# Antibody Fv variants against a RelE/ParE family toxin

The target is a bacterial type II toxin-antitoxin system RelE/ParE family toxin.

Target sequence: MSYRIEWLRSAVRELNALPVPVAMRIGEAVGRLAEKPRPSGCKKLTGHKDLWRIRIGNYRVIYFIGDAIKLVRIEKVSDRKDAYR

Starting Fv, with heavy (HC) and light (LC) chains each numbered sequentially: VH: QVQLTESGPGLVAPSQSLSITCTVSGFPLTAYHLHWVRQPPGKGLEWLVVIMPIGNTYYNSALKSRLSISKDNSKSQVFLKMNSLQTDDTAMYYCARIPSGGYWGQGTTLTVSS VL: DIELTQSPATLSVTPGDSVSLSCRASQSIDGYLHWYQQKSHESPRLLIKYASTLESGIPSRFSGSGSGTDFTLSINSVETEDFGMYFCQQFYDDSSTFGGGTKLEIK

A model of the two together, with the target as the first chain:
Amino acid sequence: MSYRIEWLRSAVRELNALPVPVAMRIGEAVGRLAEKPRPSGCKKLTGHKDLWRIRIGNYRVIYFIGDAIKLVRIEKVSDRKDAYR
Amino acid sequence: QVQLTESGPGLVAPSQSLSITCTVSGFPLTAYHLHWVRQPPGKGLEWLVVIMPIGNTYYNSALKSRLSISKDNSKSQVFLKMNSLQTDDTAMYYCARIPSGGYWGQGTTLTVSS
Amino acid sequence: DIELTQSPATLSVTPGDSVSLSCRASQSIDGYLHWYQQKSHESPRLLIKYASTLESGIPSRFSGSGSGTDFTLSINSVETEDFGMYFCQQFYDDSSTFGGGTKLEIK
Repeated sequence: MSYRIEWLRSAVRELNALPVPVAMRIGEAVGRLAEKPRPSGCKKLTGHKDLWRIRIGNYRVIYFIGDAIKLVRIEKVSDRKDAYR
Repeated sequence: QVQLTESGPGLVAPSQSLSITCTVSGFPLTAYHLHWVRQPPGKGLEWLVVIMPIGNTYYNSALKSRLSISKDNSKSQVFLKMNSLQTDDTAMYYCARIPSGGYWGQGTTLTVSS
Repeated sequence: DIELTQSPATLSVTPGDSVSLSCRASQSIDGYLHWYQQKSHESPRLLIKYASTLESGIPSRFSGSGSGTDFTLSINSVETEDFGMYFCQQFYDDSSTFGGGTKLEIK
């Protein structure tokens, strides 16, 4: 029915490095992906199979969608101003 | 449909411990923050604790020496423990999935009385 | 702890009036402020999240504004079902708090 949310360990570390209110807000936006993996404002990343991006304030979350297995995997959480990432 | 249901002992003597359970349905605990909030009779809301999907916890700073939260994702249950109960811990205890969807349980009443 | 001061404590109005409820934080909480309604013998209900975002299913007569330390919940043309308690909640740091509440009652 809903999608399972998984996190790469690197994405967990990126989240835990953020201020608490930001981490909580991102966690809520990620939680909604379980019910709607392609929310309004999401974008499919060009040249990547089943990778998507959502934005939360100055941050972005990059995630994989596996529809057949009902999986969302969080792969990256980054600040938009990190030009080398 | 999203549901949250609290269950607890109802009546507990002073100095003992509270253990209450929130059983959820309609969503996985791996995807949402779960909060505990209490409300003494005739009074306002007091936030107690949150557990994040990945397991991080944050506690009410005034109560954190007496509180612990845990969950069992496979059973869709979140657990609150509070030690050293006193009469002013008498309240309605709610679990809530907030602010995502704004879902609250109906609450369970705890009375602390000798 | 970040204190939230809600005012007024009680607001008496006639259905059809427009009202504003205040929540003031003891320090800046940016926009990490949520508003809840609680009617007698019911669980709280989320109205507004992150200062200004209306929760799905909440009537558009409710709106939120503010940032930093001063926040407002507005109800345009109060309906009889709107009477009850209103609470603000901050979660800016690692210990969330609620305000003391404003009672909206019929005049």

All structures and binding effects described here are computed, and none has been measured.

## CDR-H3 and the light chain near target R25 and E28

The first variant combines HC L34->I in CDR-H1 with HC S100->P in CDR-H3. HC L34 has no stable target contact, and HC S100 only grazes target E28 and R32. The pair is predicted to give a poorer binder than the starting design, which remains the reference. HC I34 stays clear of the target and HC P100 packs against E28, but HC V50 and HC Y58 lose target M24. That loss may matter, although neither mutation can be blamed individually.

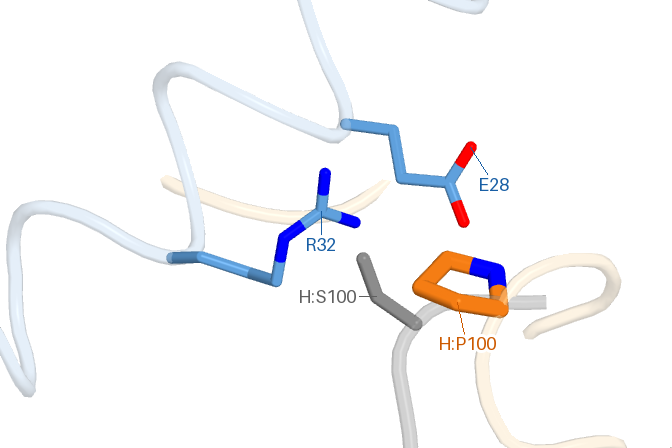
HC S100->P beside target E28 and R32, with the old side chain in gray, the new one in orange and target residues in blue. Here and below, any dashes link polar atoms that lie close in one sampled model; the text follows the consensus of the predictions, so the two can differ.

LC Y50->Q replaces a CDR-L2 tyrosine that lies against target R25 and hydrogen-bonds to E28. Once it is introduced, predicted binding becomes weaker. The glutamine keeps neither contact, suggesting that a flexible polar side chain cannot stand in for the ring and its hydroxyl.

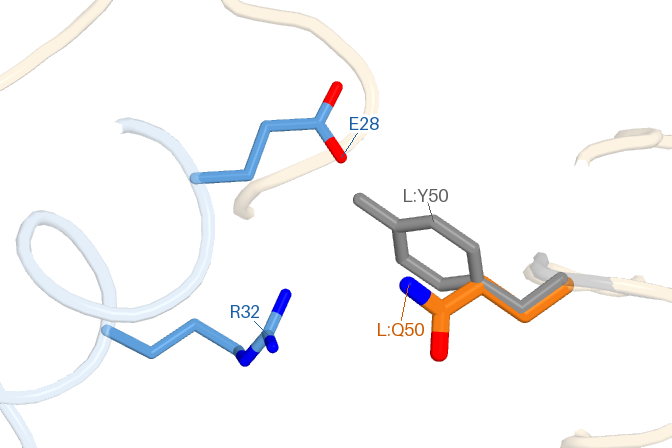
LC Y50->Q near target E28 and R32, with the old binder superposed on the new pose.

LC Y50->H exchanges the same tyrosine for a smaller ring. In this variant, modelled recognition of the target is poorer. Histidine also makes no lasting contact, and HC V50 and HC Y58 release target M24. Both results suggest that tyrosine's size and reach are needed to engage R25 and E28 together.

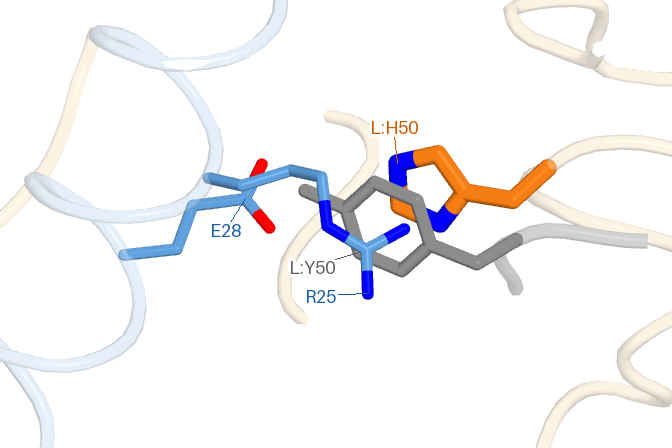
LC Y50->H with target R25 and E28.

LC G31->D adds a carboxylate at a CDR-L1 position with no steady contact. The result is predicted to be a far better binder and becomes the reference. LC D31 forms a salt bridge with target R25, whose positive charge is the probable source of the gain. Elsewhere, HC A31 now rests against target G31, while HC Y58 loses M24.

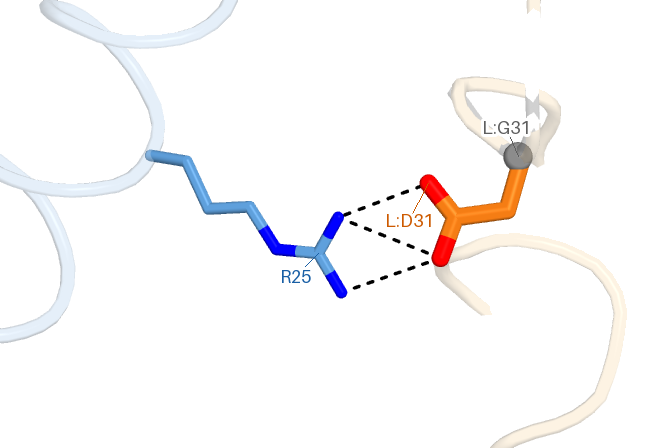
LC G31->D with target R25.

## CDR-H2 and its surroundings

HC I54->A shortens a CDR-H2 side chain that packs against target W7, on a strand, and V12, on a helix. With this mutation, the binder is expected to become much weaker. Alanine keeps V12 but not W7, and several other contacts rearrange, with HC H33 leaving target E28 and HC V50 leaving M24. A methyl group is probably too small to cover this hydrophobic patch.

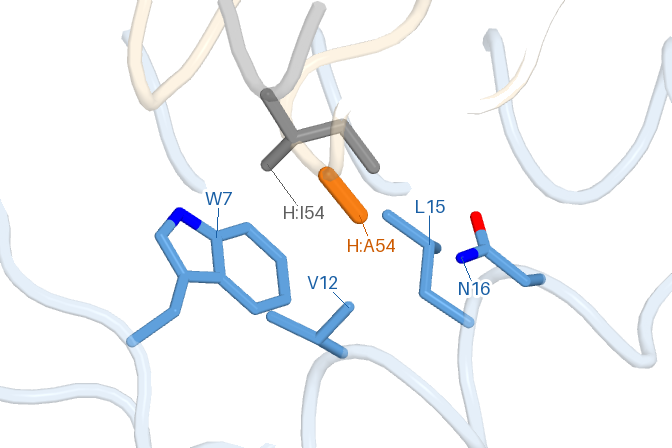
HC I54->A with target W7, V12, L15 and N16.

HC N56->G in CDR-H2 is paired with LC D94->E in CDR-L3. In the reference, HC N56 hydrogen-bonds to target N16 and LC D94 sits against V20. Predicted recognition is poorer in the double variant. LC E94 still meets V20, whereas HC G56 has no stable contact. The missing hydrogen bond is the likelier cause, though the mutations are not tested separately.

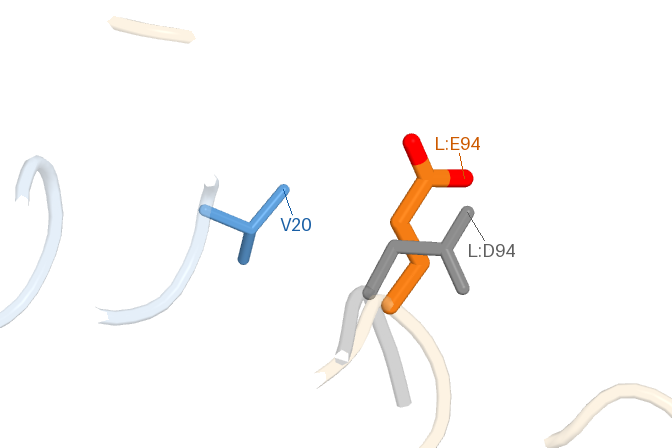
LC D94->E with target V20.

HC P53->L alters a CDR-H2 proline that makes no sustained contact. This is likely a better binder than the reference, according to the prediction, and is carried forward. Leucine packs against target G27, and the neighbouring HC I54 shifts from V12 to L15. Because glycine has no side chain, it leaves an open spot on the target helix that leucine plausibly fills.

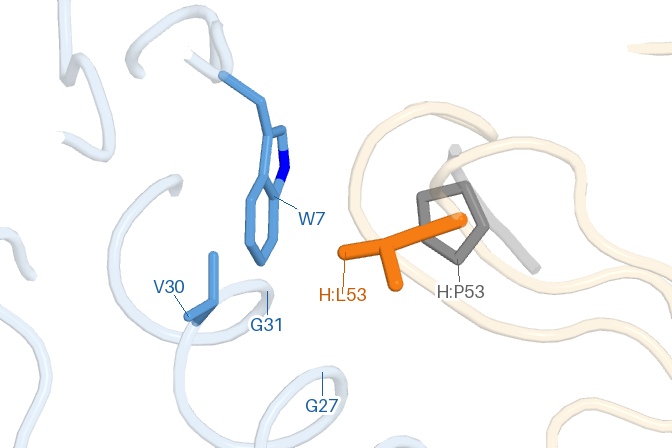
HC P53->L with target W7, G27, V30 and G31.

## CDR-L3 and the edge of CDR-H1

LC D93->L changes a CDR-L3 residue that only brushes target V20 and P21. Predicted binding becomes neither tighter nor weaker, so the reference stays. Leucine's contact is equally marginal, presumably too slight for its hydrophobicity to count.

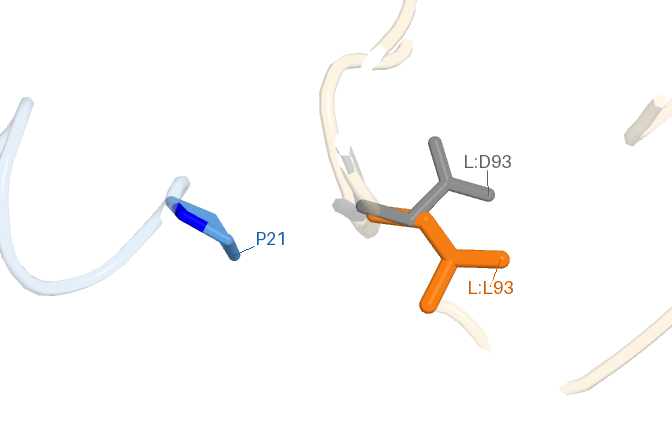
LC D93->L with target P21.

HC P28->L and HC Y32->H are introduced together in CDR-H1. In the current reference, HC P28 skims target E35, and HC Y32 only lightly touches target G31, R32 and E35. Computed recognition is better in this variant, which becomes the reference. HC L28 lies loosely by target S2 and Y3, HC H32 grazes target G31, and HC S100 now packs against E28. Such faint contacts do not clearly explain the gain, and it cannot be assigned to either mutation.

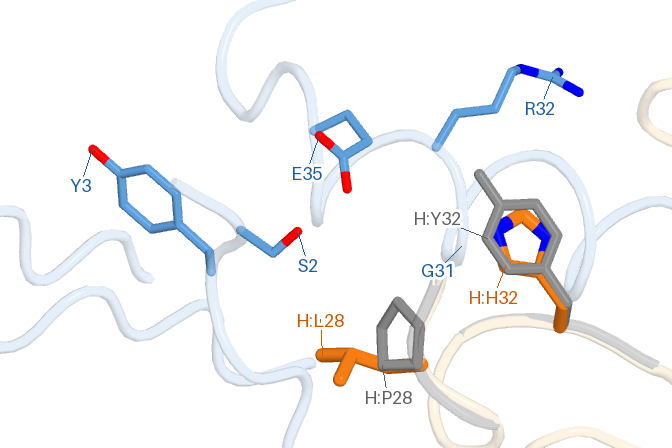
HC Y32->H and HC P28->L with target S2, Y3, G31, R32 and E35.

LC D93->G removes the side chain at the fringe of target V20 and P21. The variant is predicted to be on par with the reference and is not retained. Glycine remains in glancing contact with both residues. Together with the leucine result, this suggests that the aspartate contributes little.

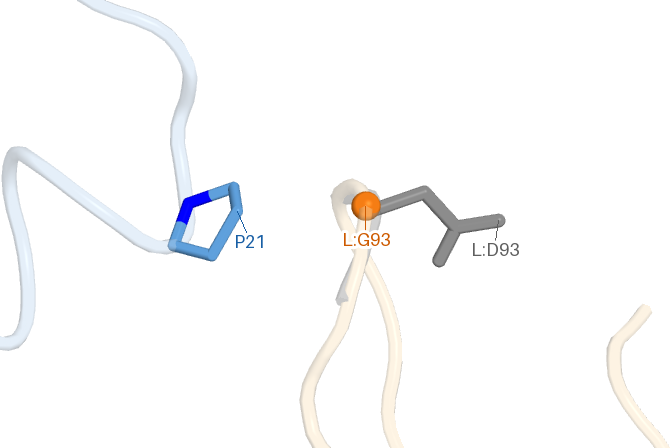
LC D93->G with target P21.

LC F91->H replaces a CDR-L3 ring that packs against target M24. Once it is introduced, expected affinity is about the same, and the reference is kept. Histidine still lies against M24, although LC D94 loses V20. A more polar ring apparently serves this contact about as well.

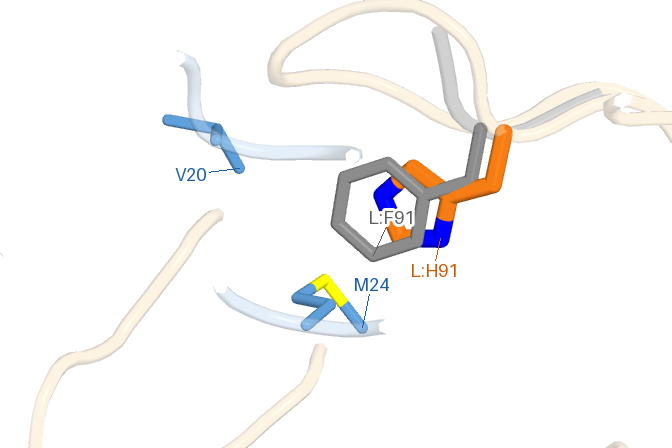
LC F91->H with target V20 and M24.

## Heavy-chain loops across the target strand and helices

HC I54->M is combined with HC P99->R in CDR-H3. HC I54 contacts target W7 and L15, and HC P99 rests on E28. Modelled recognition is far poorer in this variant. HC M54 meets W7 and V12, and HC R99 packs against M24 and E28 without forming a salt bridge. LC Y32 loses target R25 and LC D94 loses V20. A bulky arginine may unsettle the light-chain contacts, but its effect cannot be separated from that of the methionine.

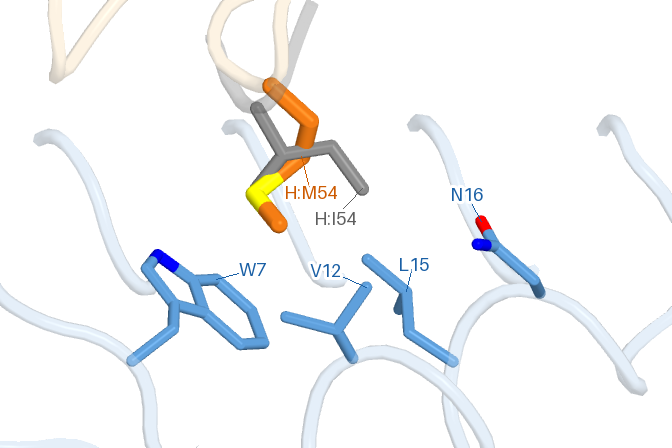
HC I54->M with target W7, V12, L15 and N16.

HC T30->D places a charge in CDR-H1, where threonine scarcely reaches target I5. The prediction puts this variant level with the reference, which is unchanged. Aspartate is just as peripheral and finds no charged partner, while HC A31 loses target G31.

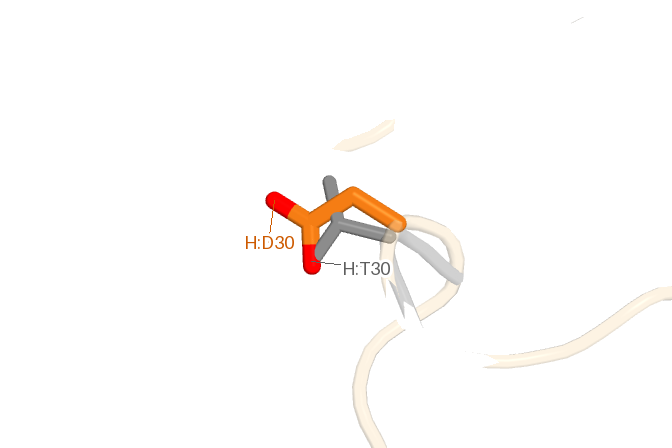
HC T30->D, with no target residue close enough to be drawn.

HC T30->G deletes the same threonine side chain at the margin of target I5. Predicted binding again becomes neither tighter nor weaker, and the mutation is not adopted. Glycine has no steady contact and HC A31 leaves target G31, while HC L28 gains S2 and HC L53 gains W7. Both substitutions suggest that the side chain at HC position 30 matters little.

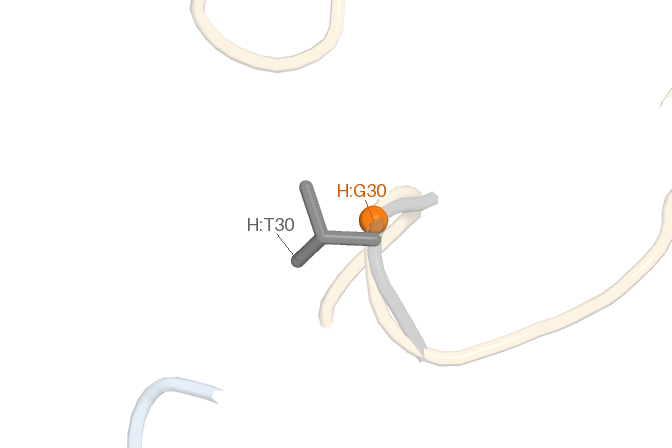
HC T30->G, with no target residue near enough to appear.

HC L53->I and HC I54->V alter adjacent CDR-H2 residues, the first lying against target G27 and the second against W7 and L15. Computed recognition is poorer for the pair. Both positions keep their partners and HC I53 adds W7, but HC V50 loses M24. Altered branching or reduced volume may loosen the fit, though the contacts do not settle which mutation is responsible.

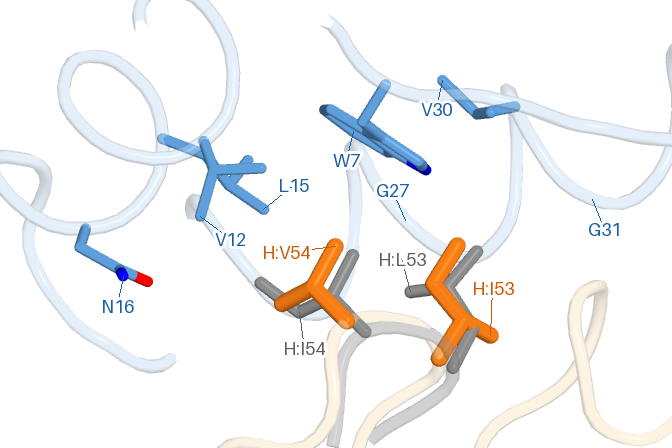
HC I54->V and HC L53->I with target W7, V12, L15, N16, G27, V30 and G31.

HC I54->M is next paired with LC D93->Y, changing the residue on target W7 and L15 and the one bordering V20 and P21. This is predicted to be a poorer binder than the reference. Methionine retains W7 and L15, and tyrosine remains marginal. Since LC position 93 tolerates leucine and glycine, suspicion falls on the methionine, which may fit less snugly than the more rigid isoleucine. A cost from tyrosine is not excluded.

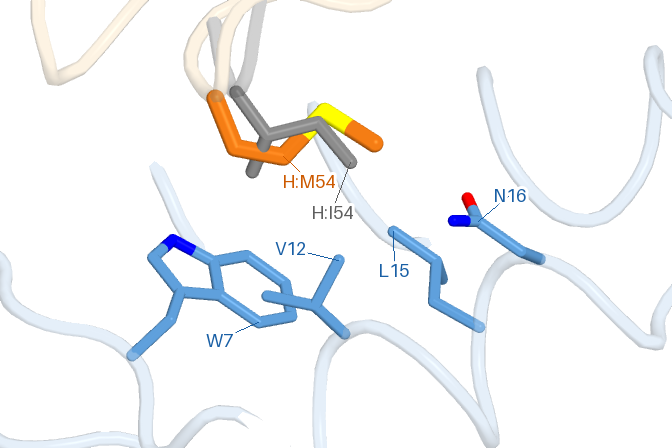
HC I54->M with target W7, V12, L15 and N16.

HC A31->N and HC H33->F both lie in CDR-H1. HC A31 touches target G31, while HC H33 packs against M24 and G27 and hydrogen-bonds to the M24 backbone. Once both are introduced, the binder is expected to become much weaker. HC N31 contacts target I5 and bonds to its backbone. HC F33 keeps the packing but cannot form the bond to M24, and HC V50 and LC Y32 lose M24 and R25, respectively. The lost bond is a plausible cause, although the pair does not isolate it.

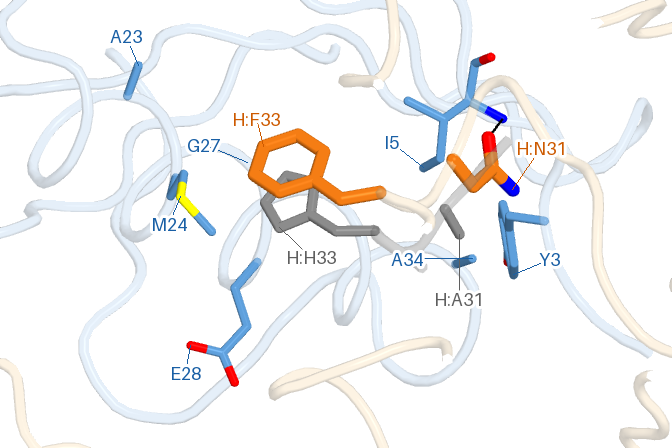
HC H33->F and HC A31->N with target Y3, I5, A23, M24, G27, E28 and A34.

HC H33->W changes only the histidine that covers target M24 and G27 and bonds to the M24 backbone. In this variant, predicted recognition is far poorer. Tryptophan packs against M24, G27 and E28, yet the hydrogen bond is absent and HC V50 again loses M24. Both larger rings thus suggest that extra bulk cannot replace a compact, well-placed hydrogen-bonding group.

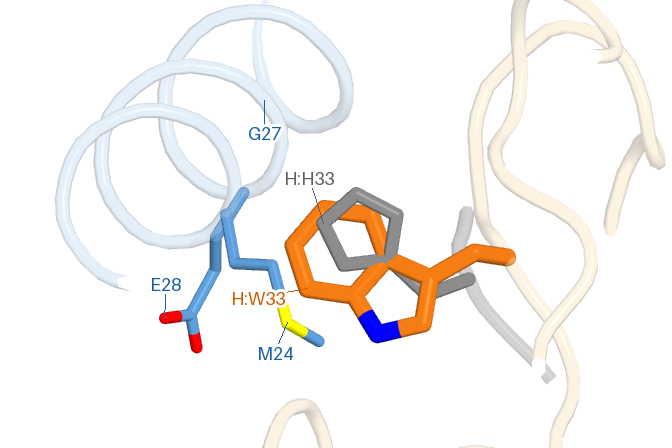
HC H33->W with target M24, G27 and E28.

## The resulting interface

The best design carries LC G31->D, HC P53->L, HC P28->L and HC Y32->H. It is predicted to bind far better than the starting Fv, and its interface is modelled with confidence.

Final sequence: VH: QVQLTESGPGLVAPSQSLSITCTVSGFLLTAHHLHWVRQPPGKGLEWLVVIMLIGNTYYNSALKSRLSISKDNSKSQVFLKMNSLQTDDTAMYYCARIPSGGYWGQGTTLTVSS VL: DIELTQSPATLSVTPGDSVSLSCRASQSIDDYLHWYQQKSHESPRLLIKYASTLESGIPSRFSGSGSGTDFTLSINSVETEDFGMYFCQQFYDDSSTFGGGTKLEIK

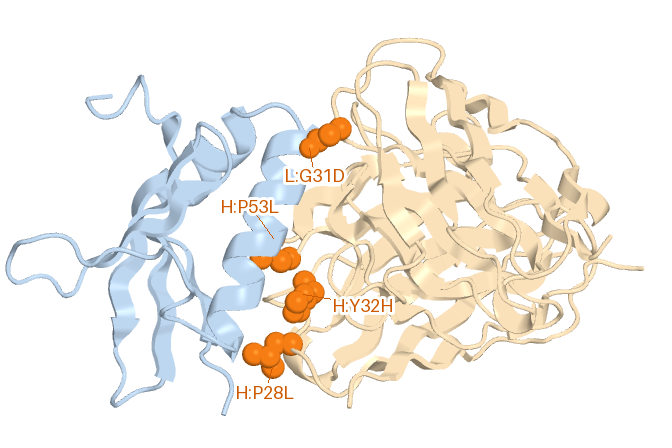
The final complex, with the target in pale blue, the binder in pale orange and side chains that differ from the start as orange spheres.

The predictions favor a binder centred on the target helix bearing M24, R25, G27 and E28. Target M24 is enclosed by HC H33, HC V50, HC M52 and a ring at LC position 91, either phenylalanine or histidine. HC H33 also bonds to its backbone. Target R25 is best met by an acidic residue at LC position 31, alongside LC Y32 and LC Y50. The latter also hydrogen-bonds to E28, against which HC P99 and HC S100 pack.

In CDR-H2, the models prefer leucine at HC position 53 over target G27 and isoleucine at HC position 54 against W7 and L15. HC N56 supplies a hydrogen bond to N16 that appears worth keeping. HC L28 and HC H32 are supported only as a pair, while HC position 30 and LC position 93 tolerate the single substitutions tried.

The predictions argue against larger rings at HC position 33, glutamine or histidine at LC position 50, and alanine at HC position 54. Methionine or valine at HC position 54, and arginine at HC position 99, are also doubtful choices, although they appear only in combination with other mutations.